# Antibody mutations against an SH3b domain-containing protein

The target is an SH3b domain-containing protein from Lachnospiraceae: MIYSNATFTPYLVRVSIEDLNIRKGPGTDYDKTGKYTGKGAFTIVEEAEGKGASLWGLLKSYQKKRNGWISLDYAERV

The starting antibody Fv, numbered sequentially along each chain: VH: QVQLVQSGAEVKKPGASVKVSCKAFGYTFTDHRMHWVRQAPGQGLEWVGWINPDIGKTNYAQKFQGRVTMTRDTSISTAYMELSRLRSDDTAVYYCARADEEGKFLGIWGQGTMVTVSS VL: DIQMTQSPSSVSASVGDRVTIACRASESVRKLLNWYQQRPGKAPQLLIYAASTLQSGVPSRFSGSGSGTDFTLTINSLQPEDFATYYCQQIRSDRRTFGGGTKLEIK

Backbone model:
């Protein structure tokens, strides 16, 4: 029996608010990292459903300062 | 129970300043932005600005830039809005309102503070 | 700043009527649009967020729709307690803005 593994293709989003929380997991029930994205463009490397947003996206590899999960409600694909 | 309790009504003369307080109960004060919204008699809601009480960052509506200062004291879970150089058209009810943790909506509102500016 | 225009500015309706209130943004706010109800002498209360999601405890006769620049609030089977003023609010930008309000009066 074979289950397909979906390959996630990273994509760029633009965030239009200054203090979007970066969380330790996909949902408002996960702790905040204490850092914010700021406005700008960010690479999403994983998606997940979770409490408090339509969809959560994982930021990765931006100088270790911006790793974590954000609400994609405030993000637009570019 | 989550609630916001504001300071009492103020009567001021033109040119003075007013500082309205908003004390938060029943939640972690630093987890939620605090917004200020005013309403002149018979008029609509007008957004004044917000403060992030965690870091003290503020954002003000353009028409209030240079006249409004929002602060907080996290030791007593209290937000403040100060409006200077008051004019008669600043007469309004001033509300504090708590945003949800992600800043999507204003779910909890204070009772409002009437500020009357008259000569 | 993103400007929000509500129409009509007021409407008279009878108990049991269906009422629709419009809100238009000066630029796309996607679905980042909230609706608030304000009864006379009271602070506003959240009805709807994300254009169409009802806040907990809001009766199902309220609904919201739209995306981009054009949004509507619909009240089915109007009740006496729905006599109030309704405001839309965009949250696409840090500088939030409200619409001018729609006053709903019961005939």
């Amino acid at each position: 029996m074979i289950y397909s593994n979906a390959t996630f293709t990273p994509y760029l989003v633009r965030v239009s608010i200054e203090d979007l929380n970066i969380r330790k997991g996909p949902g408002t029930d996960y702790d905040k990292t204490g850092k914010y994205t700021g406005k700008g463009a960010f690479t999403i490397v994983e998606e997940a459903e979770g409490k408090g947003a339509s969809l959560w996206g994982l930021l990765k590899s931006y100088q270790k300062k911006r790793n974590g999960w954000i609400s994609l409600d405030y993000a637009e694909r570019v | 129970q989550v609630q916001l309790v504001q300071s009492g009504a103020e009567v001021k003369k033109p040119g003075a300043s007013v500082k309205v307080s908003c004390k938060a109960f029943g939640y972690t004060f630093t987890d939620h932005r605090m917004h200020w919204v005013r309403q002149a008699p018979g008029q609509g809601l007008e957004w004044v600005g917000w403060i992030n009480p965690d870091i003290g960052k503020t954002n003000y509506a353009q028409k209030f830039q240079g006249r409004v200062t929002m602060t907080r004291d996290t030791s007593i879970s209290t937000a403040y809005m100060e409006l200077s150089r008051l004019r008669s058209d600043d007469t309004a009810v001033y509300y504090c309102a708590r945003a949800d943790e992600e800043g999507k909506f204003l779910g909890i509102w204070g009772q409002g503070t009437m500020v009357t500016v008259s000569s | 700043d993103i400007q929000m225009t509500q129409s009509p500015s007021s409407v008279s309706a009878s108990v049991g009527d269906r009422v629709t209130i419009a809100c238009r943004a000066s630029e796309s706010v996607r679905k980042l649009l909230n609706w608030y109800q304000q009864r006379p002498g009271k602070a506003p209360q959240l009805l709807i967020y994300a254009a169409s999601t009802l806040q907990s405890g809001v009766p199902s006769r309220f609904s919201g729709s739209g995306s981009g620049t054009d949004f509507t609030l619909t009240i089915n089977s109007l009740q006496p307690e729905d006599f109030a003023t309704y405001y839309c609010q965009q949250i696409r930008s840090d500088r939030r803005t409200f619409g001018g309000g729609t006053k709903l009066e019961i005939k």

Every structure and outcome here comes from computation, not from measurement.

## Heavy-chain R33F

Heavy-chain Arg33 lies against target Asp19 and forms a salt bridge with it. What happens if phenylalanine takes its place?

Prediction: The mutant ranks worse and cannot be placed reliably on the target. Asp19 probably loses a charged partner with nothing to replace it.

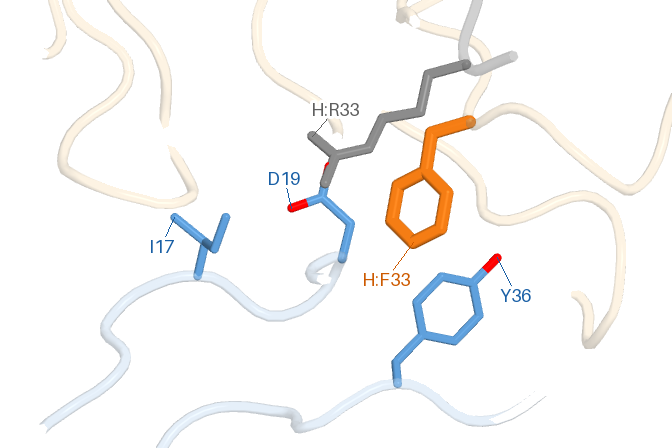
Heavy-chain R33F, with the old side chain gray, the new one orange, and target Ile17, Asp19 and Tyr36 blue. Each close-up shows one of several predicted models, with close polar atoms joined by dashes; a bond that most other predictions lack is treated as absent in the text.

## Heavy-chain R33G

What if the same arginine beside target Asp19 becomes glycine?

Prediction: The change is computed to be unfavorable, and the binding geometry is uncertain. Since both large and small replacements do worse, the missing charge seems the likelier cause.

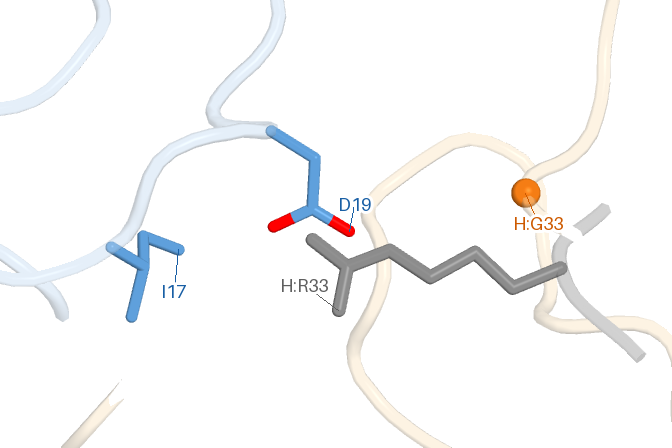
Heavy-chain R33G beside target Ile17 and Asp19.

## Light-chain R92W

Light-chain Arg92 pairs with target Glu76, and its backbone hydrogen-bonds to target Ser16. How does tryptophan compare?

Prediction: The modelled interaction gets stronger, making this the best design so far. Trp92 keeps the backbone bond and rests against target Ser16, Tyr74, Ala75 and Glu76. Its broad ring apparently offers more than the salt bridge does.

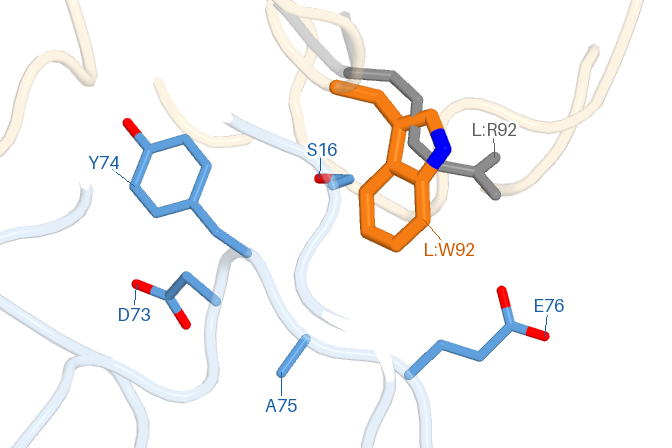
Light-chain R92W with target Ser16 and Asp73 through Glu76.

## Heavy-chain G103I and light-chain D94Q

The backbone of heavy-chain Gly103 hydrogen-bonds to target Tyr74. Light-chain Asp94 touches target Ile17 and Glu18 and pairs with Lys39. What do isoleucine and glutamine do here?

Prediction: The mutant ranks far worse than the best design so far, with no dependable arrangement on the target. Crowding at 103 or lost charge at 94 could be responsible.

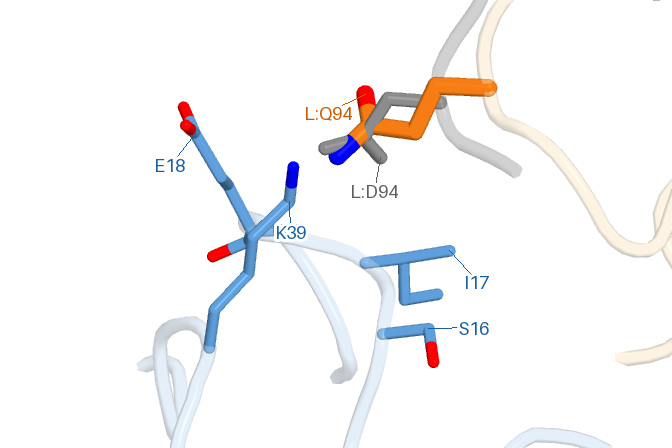
Light-chain D94Q with target Ser16, Ile17, Glu18 and Lys39.

## Heavy-chain K57R

Heavy-chain Lys57 forms a salt bridge with target Glu18. Does it matter if arginine carries the charge?

Prediction: The effect is computed to be about neutral, and the mutation is not kept. Arg57 pairs with target Asp19 while heavy-chain Arg33 loses that bridge, suggesting that one arginine merely displaces the other.

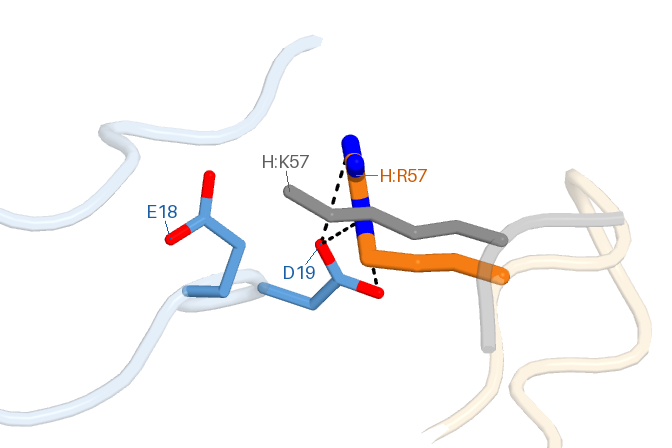
Heavy-chain K57R beside target Glu18 and Asp19.

## Heavy-chain E101D and light-chain I91S

Heavy-chain Glu101 hydrogen-bonds through its backbone to target Asn21, and light-chain Ile91 leans on target Tyr74. What follows from shortening both, to aspartate and serine?

Prediction: The pair is computed to be highly favorable and is carried forward. Asp101 keeps its bond and adds contact with target Thr28, while Ser91 only grazes Tyr74. Heavy-chain Lys104 gains a salt bridge to target Asp73. Smaller side chains may let the loops settle, but neither mutation can be credited alone.

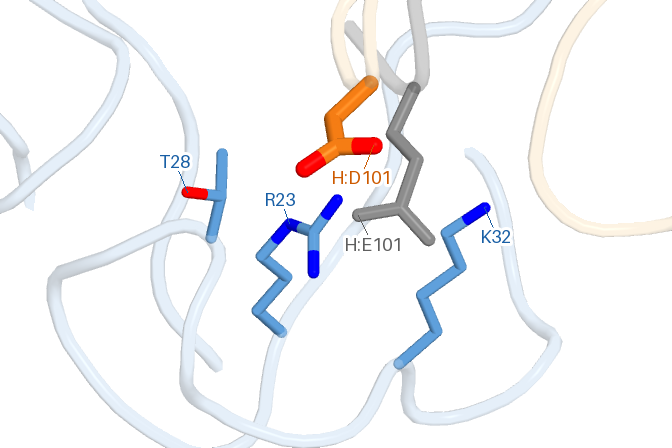
Heavy-chain E101D with target Arg23, Thr28 and Lys32.

## Heavy-chain G103Y

Heavy-chain Gly103 holds target Tyr74 through a backbone hydrogen bond. What does adding a tyrosine ring do?

Prediction: The modelled interaction gets much weaker. Tyr103 keeps that bond and adds one to target Gly52, but heavy-chain Asp31, Trp50 and Asn52 each lose a contact. Making room for the ring probably disturbs the neighboring loops' fit.

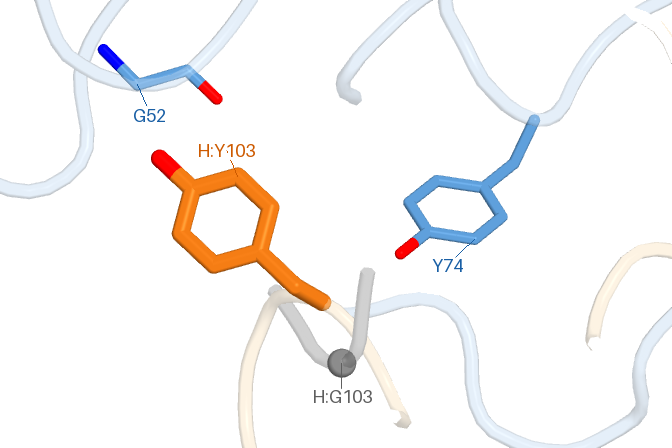
Heavy-chain G103Y with target Gly52 and Tyr74.

## Heavy-chain G103Y and light-chain W92R

Suppose tyrosine again replaces heavy-chain Gly103 beside target Tyr74, while light-chain Trp92, covering target Ser16 and Tyr74 through Glu76, reverts to arginine. How does the combination fare?

Prediction: It ranks far worse than the best design so far. The same heavy-chain contacts disappear, and Arg92 offers only a salt bridge to Glu76. Lost ring packing plausibly accompanies crowding at 103.

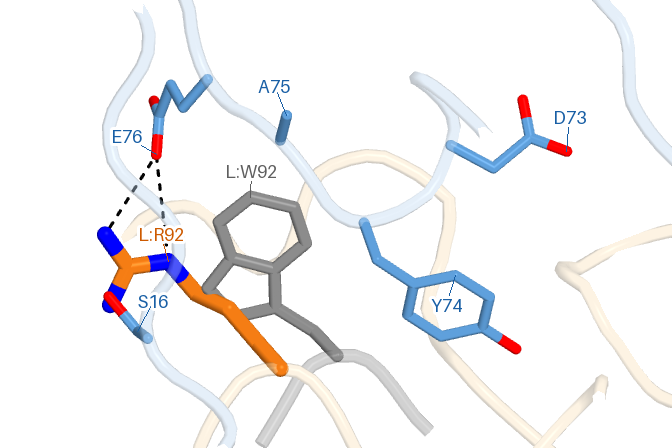
Light-chain W92R with target Ser16 and Asp73 through Glu76.

## Heavy-chain R33K and light-chain S91V

Heavy-chain Arg33 pairs with target Asp19, and light-chain Ser91 scarcely reaches target Tyr74. What about lysine and valine, respectively?

Prediction: The predicted effect is negative. Lys33 preserves the salt bridge and Val91 makes little contact, but heavy-chain Asp54, Asp101 and Lys104 lose interactions with target Tyr36, Thr28 and Tyr74, respectively. Either mutation might be unsettling the loops.

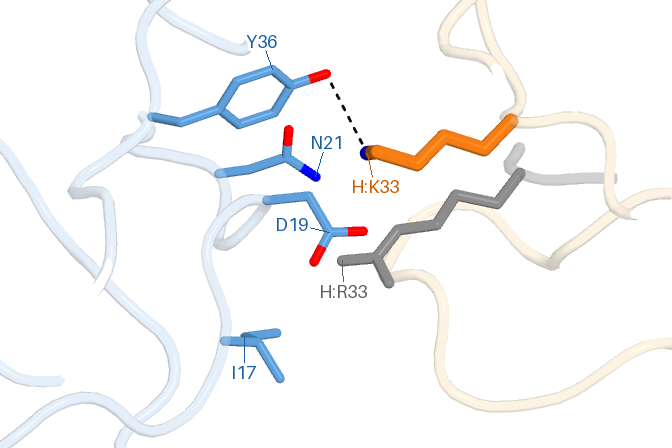
Heavy-chain R33K with target Ile17, Asp19, Asn21 and Tyr36.

## Heavy-chain I55P and light-chain W92M

Heavy-chain Ile55 rests on target Tyr36, while light-chain Trp92 covers the patch around target Ala75. Can proline and methionine serve in their places?

Prediction: The pair is predicted to be severely damaging, and no trustworthy complex emerges. Proline may distort its loop, and methionine lacks tryptophan's flat face, but their effects cannot be separated.

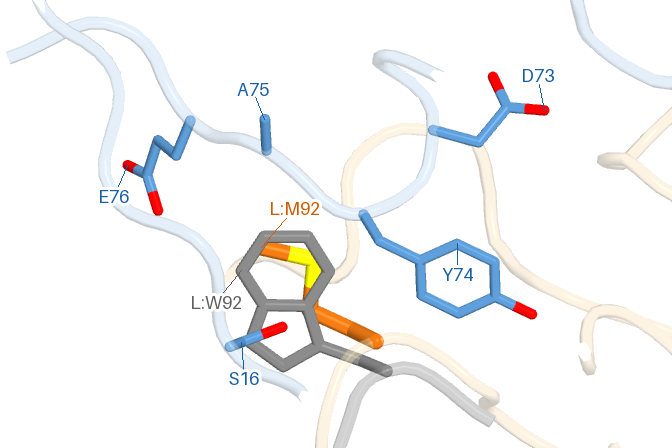
Light-chain W92M with target Ser16 and Asp73 through Glu76.

## Heavy-chain E102Q and light-chain W92K

Heavy-chain Glu102 pairs with target Arg23, hydrogen-bonds to Asn21 and Tyr74, and touches Thr28 and Trp56. What if it becomes glutamine while lysine replaces light-chain Trp92 beside target Ser16 and Glu76?

Prediction: The mutant ranks far worse. The antibody shifts, Gln102 retains only Tyr74 as a partner, and Lys92 only pairs with Glu76. Losing the charge at 102 and the ring at 92 may both matter.

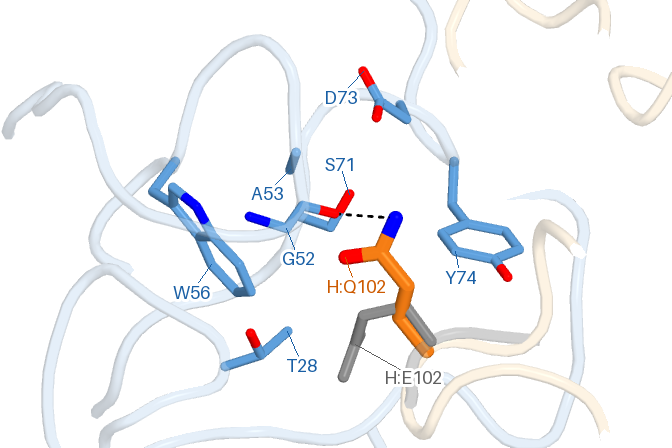
Heavy-chain E102Q with target residues including Thr28, Trp56 and Tyr74.

## Heavy-chain E102Y and light-chain W92Y

How does tyrosine suit both sites, replacing heavy-chain Glu102 at target Arg23 and light-chain Trp92 at target Ser16 and Tyr74?

Prediction: The result is computed to be strongly unfavorable. The structure is too uncertain for contacts to explain it, though tyrosine cannot reproduce glutamate's salt bridge.

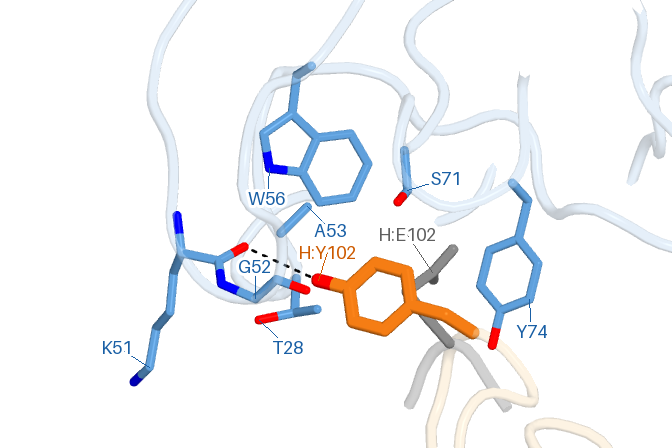
Heavy-chain E102Y with target residues including Thr28, Trp56 and Tyr74.

## Heavy-chain R33Q and K57R

Heavy-chain Arg33 pairs with target Asp19, and heavy-chain Lys57 with target Glu18. What happens with glutamine at 33 and arginine at 57 together?

Prediction: The combination is predicted to be advantageous and becomes the best design so far. Arg57 contacts both acids and bridges to Asp19, which Gln33 hardly reaches. K57R alone is neutral in an earlier background, so Asp19 may be best served by one arginine without a competitor.

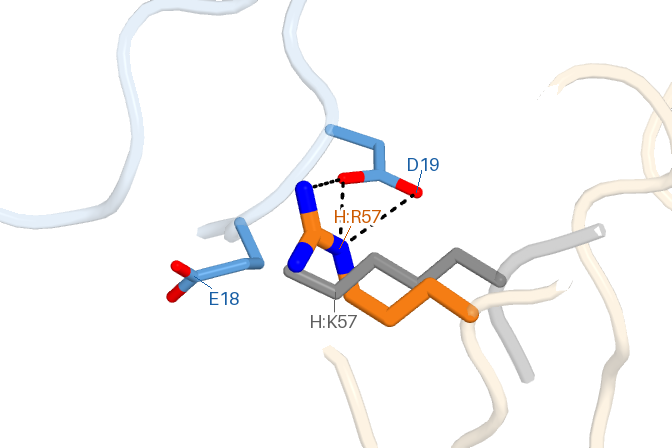
Heavy-chain K57R beside target Glu18 and Asp19.

## Heavy-chain D101Q

Heavy-chain Asp101 touches target Thr28, and its backbone bonds to target Asn21. What changes with uncharged glutamine?

Prediction: The mutation is predicted to be tolerated, ranking about the same, so Asp101 stays. Gln101 makes both contacts, suggesting that charge matters little here.

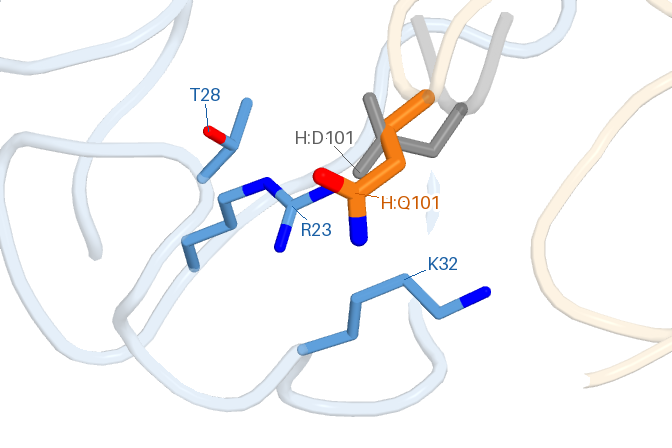
Heavy-chain D101Q with target Arg23, Thr28 and Lys32.

## Heavy-chain E102S and light-chain D94H

Heavy-chain Glu102 and light-chain Asp94 form salt bridges with target Arg23 and Lys39, respectively. How do serine and histidine compare?

Prediction: The predicted effect is strongly negative, and the antibody's position is unresolved. Removing either acid, or both, could account for it.

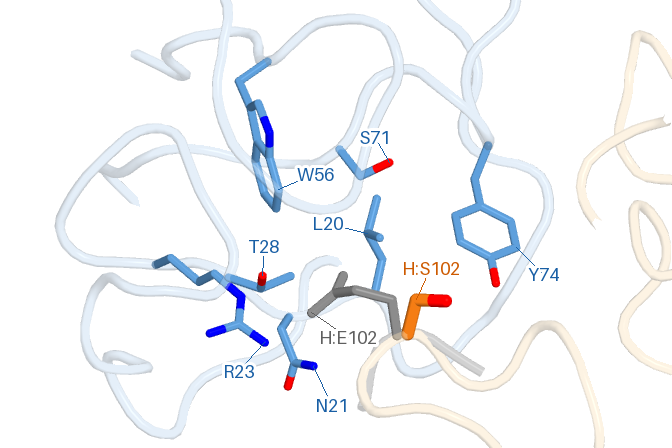
Heavy-chain E102S, overlaid on the earlier design's pose, with target residues including Asn21, Arg23 and Tyr74.

## Light-chain D94G

Light-chain Asp94 touches target Ile17, pairs with Lys39 and bonds to the backbone of Glu18, yet sits near Glu18's negative charge. What is the net effect of glycine?

Prediction: The modelled interaction gets much weaker. Gly94 merely brushes target Ser16 and Ile17. Aspartate's contacts apparently outweigh the repulsion, and glycine may also loosen the loop.

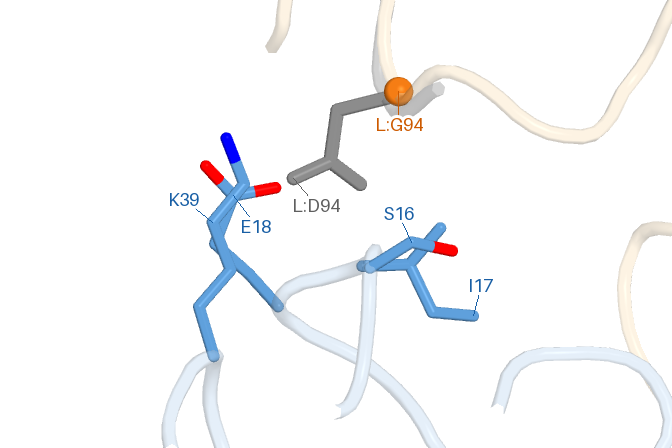
Light-chain D94G with target Ser16, Ile17, Glu18 and Lys39.

## What does this target want from a binder?

The best design overall carries heavy-chain R33Q, K57R and E101D with light-chain I91S and R92W. It ranks far better than the start, with a confidently predicted interface.

Its sequence: VH: QVQLVQSGAEVKKPGASVKVSCKAFGYTFTDHQMHWVRQAPGQGLEWVGWINPDIGRTNYAQKFQGRVTMTRDTSISTAYMELSRLRSDDTAVYYCARADDEGKFLGIWGQGTMVTVSS VL: DIQMTQSPSSVSASVGDRVTIACRASESVRKLLNWYQQRPGKAPQLLIYAASTLQSGVPSRFSGSGSGTDFTLTINSLQPEDFATYYCQQSWSDRRTFGGGTKLEIK

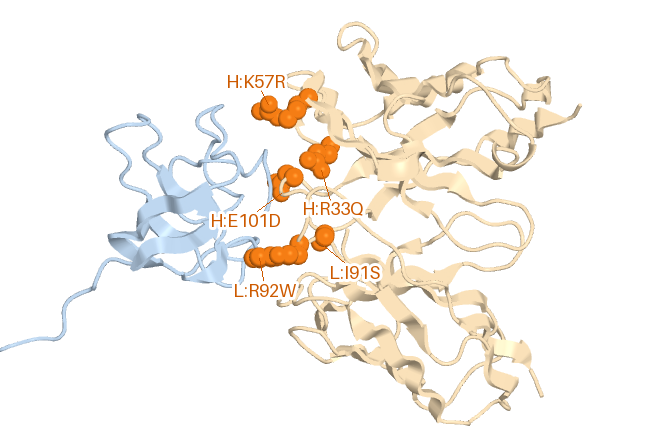
The final complex, with the target pale blue, the binder pale orange and side chains that differ from the start as orange spheres.

On the light chain, the predictions favor tryptophan at 92, spread over target Ser16 and Tyr74 through Glu76, and aspartate at 94, engaging target Lys39 and the Glu18 backbone. Serine suits 91, although it is never tested alone.

On the heavy chain, they favor glycine at 103 beside target Tyr74, within a loop where Glu102 and Lys104 pair with target Arg23 and Asp73. The case for Glu102 rests on its contacts and on double mutants. Target Asp19 appears to prefer a single arginine partner, best supplied from 57 with glutamine at 33. Position 101 accepts aspartate or glutamine.

The predictions argue against bulk at heavy-chain 103, leaving target Asp19 without a positive partner, giving up light-chain Trp92, and removing the acids that face target Arg23 and Lys39.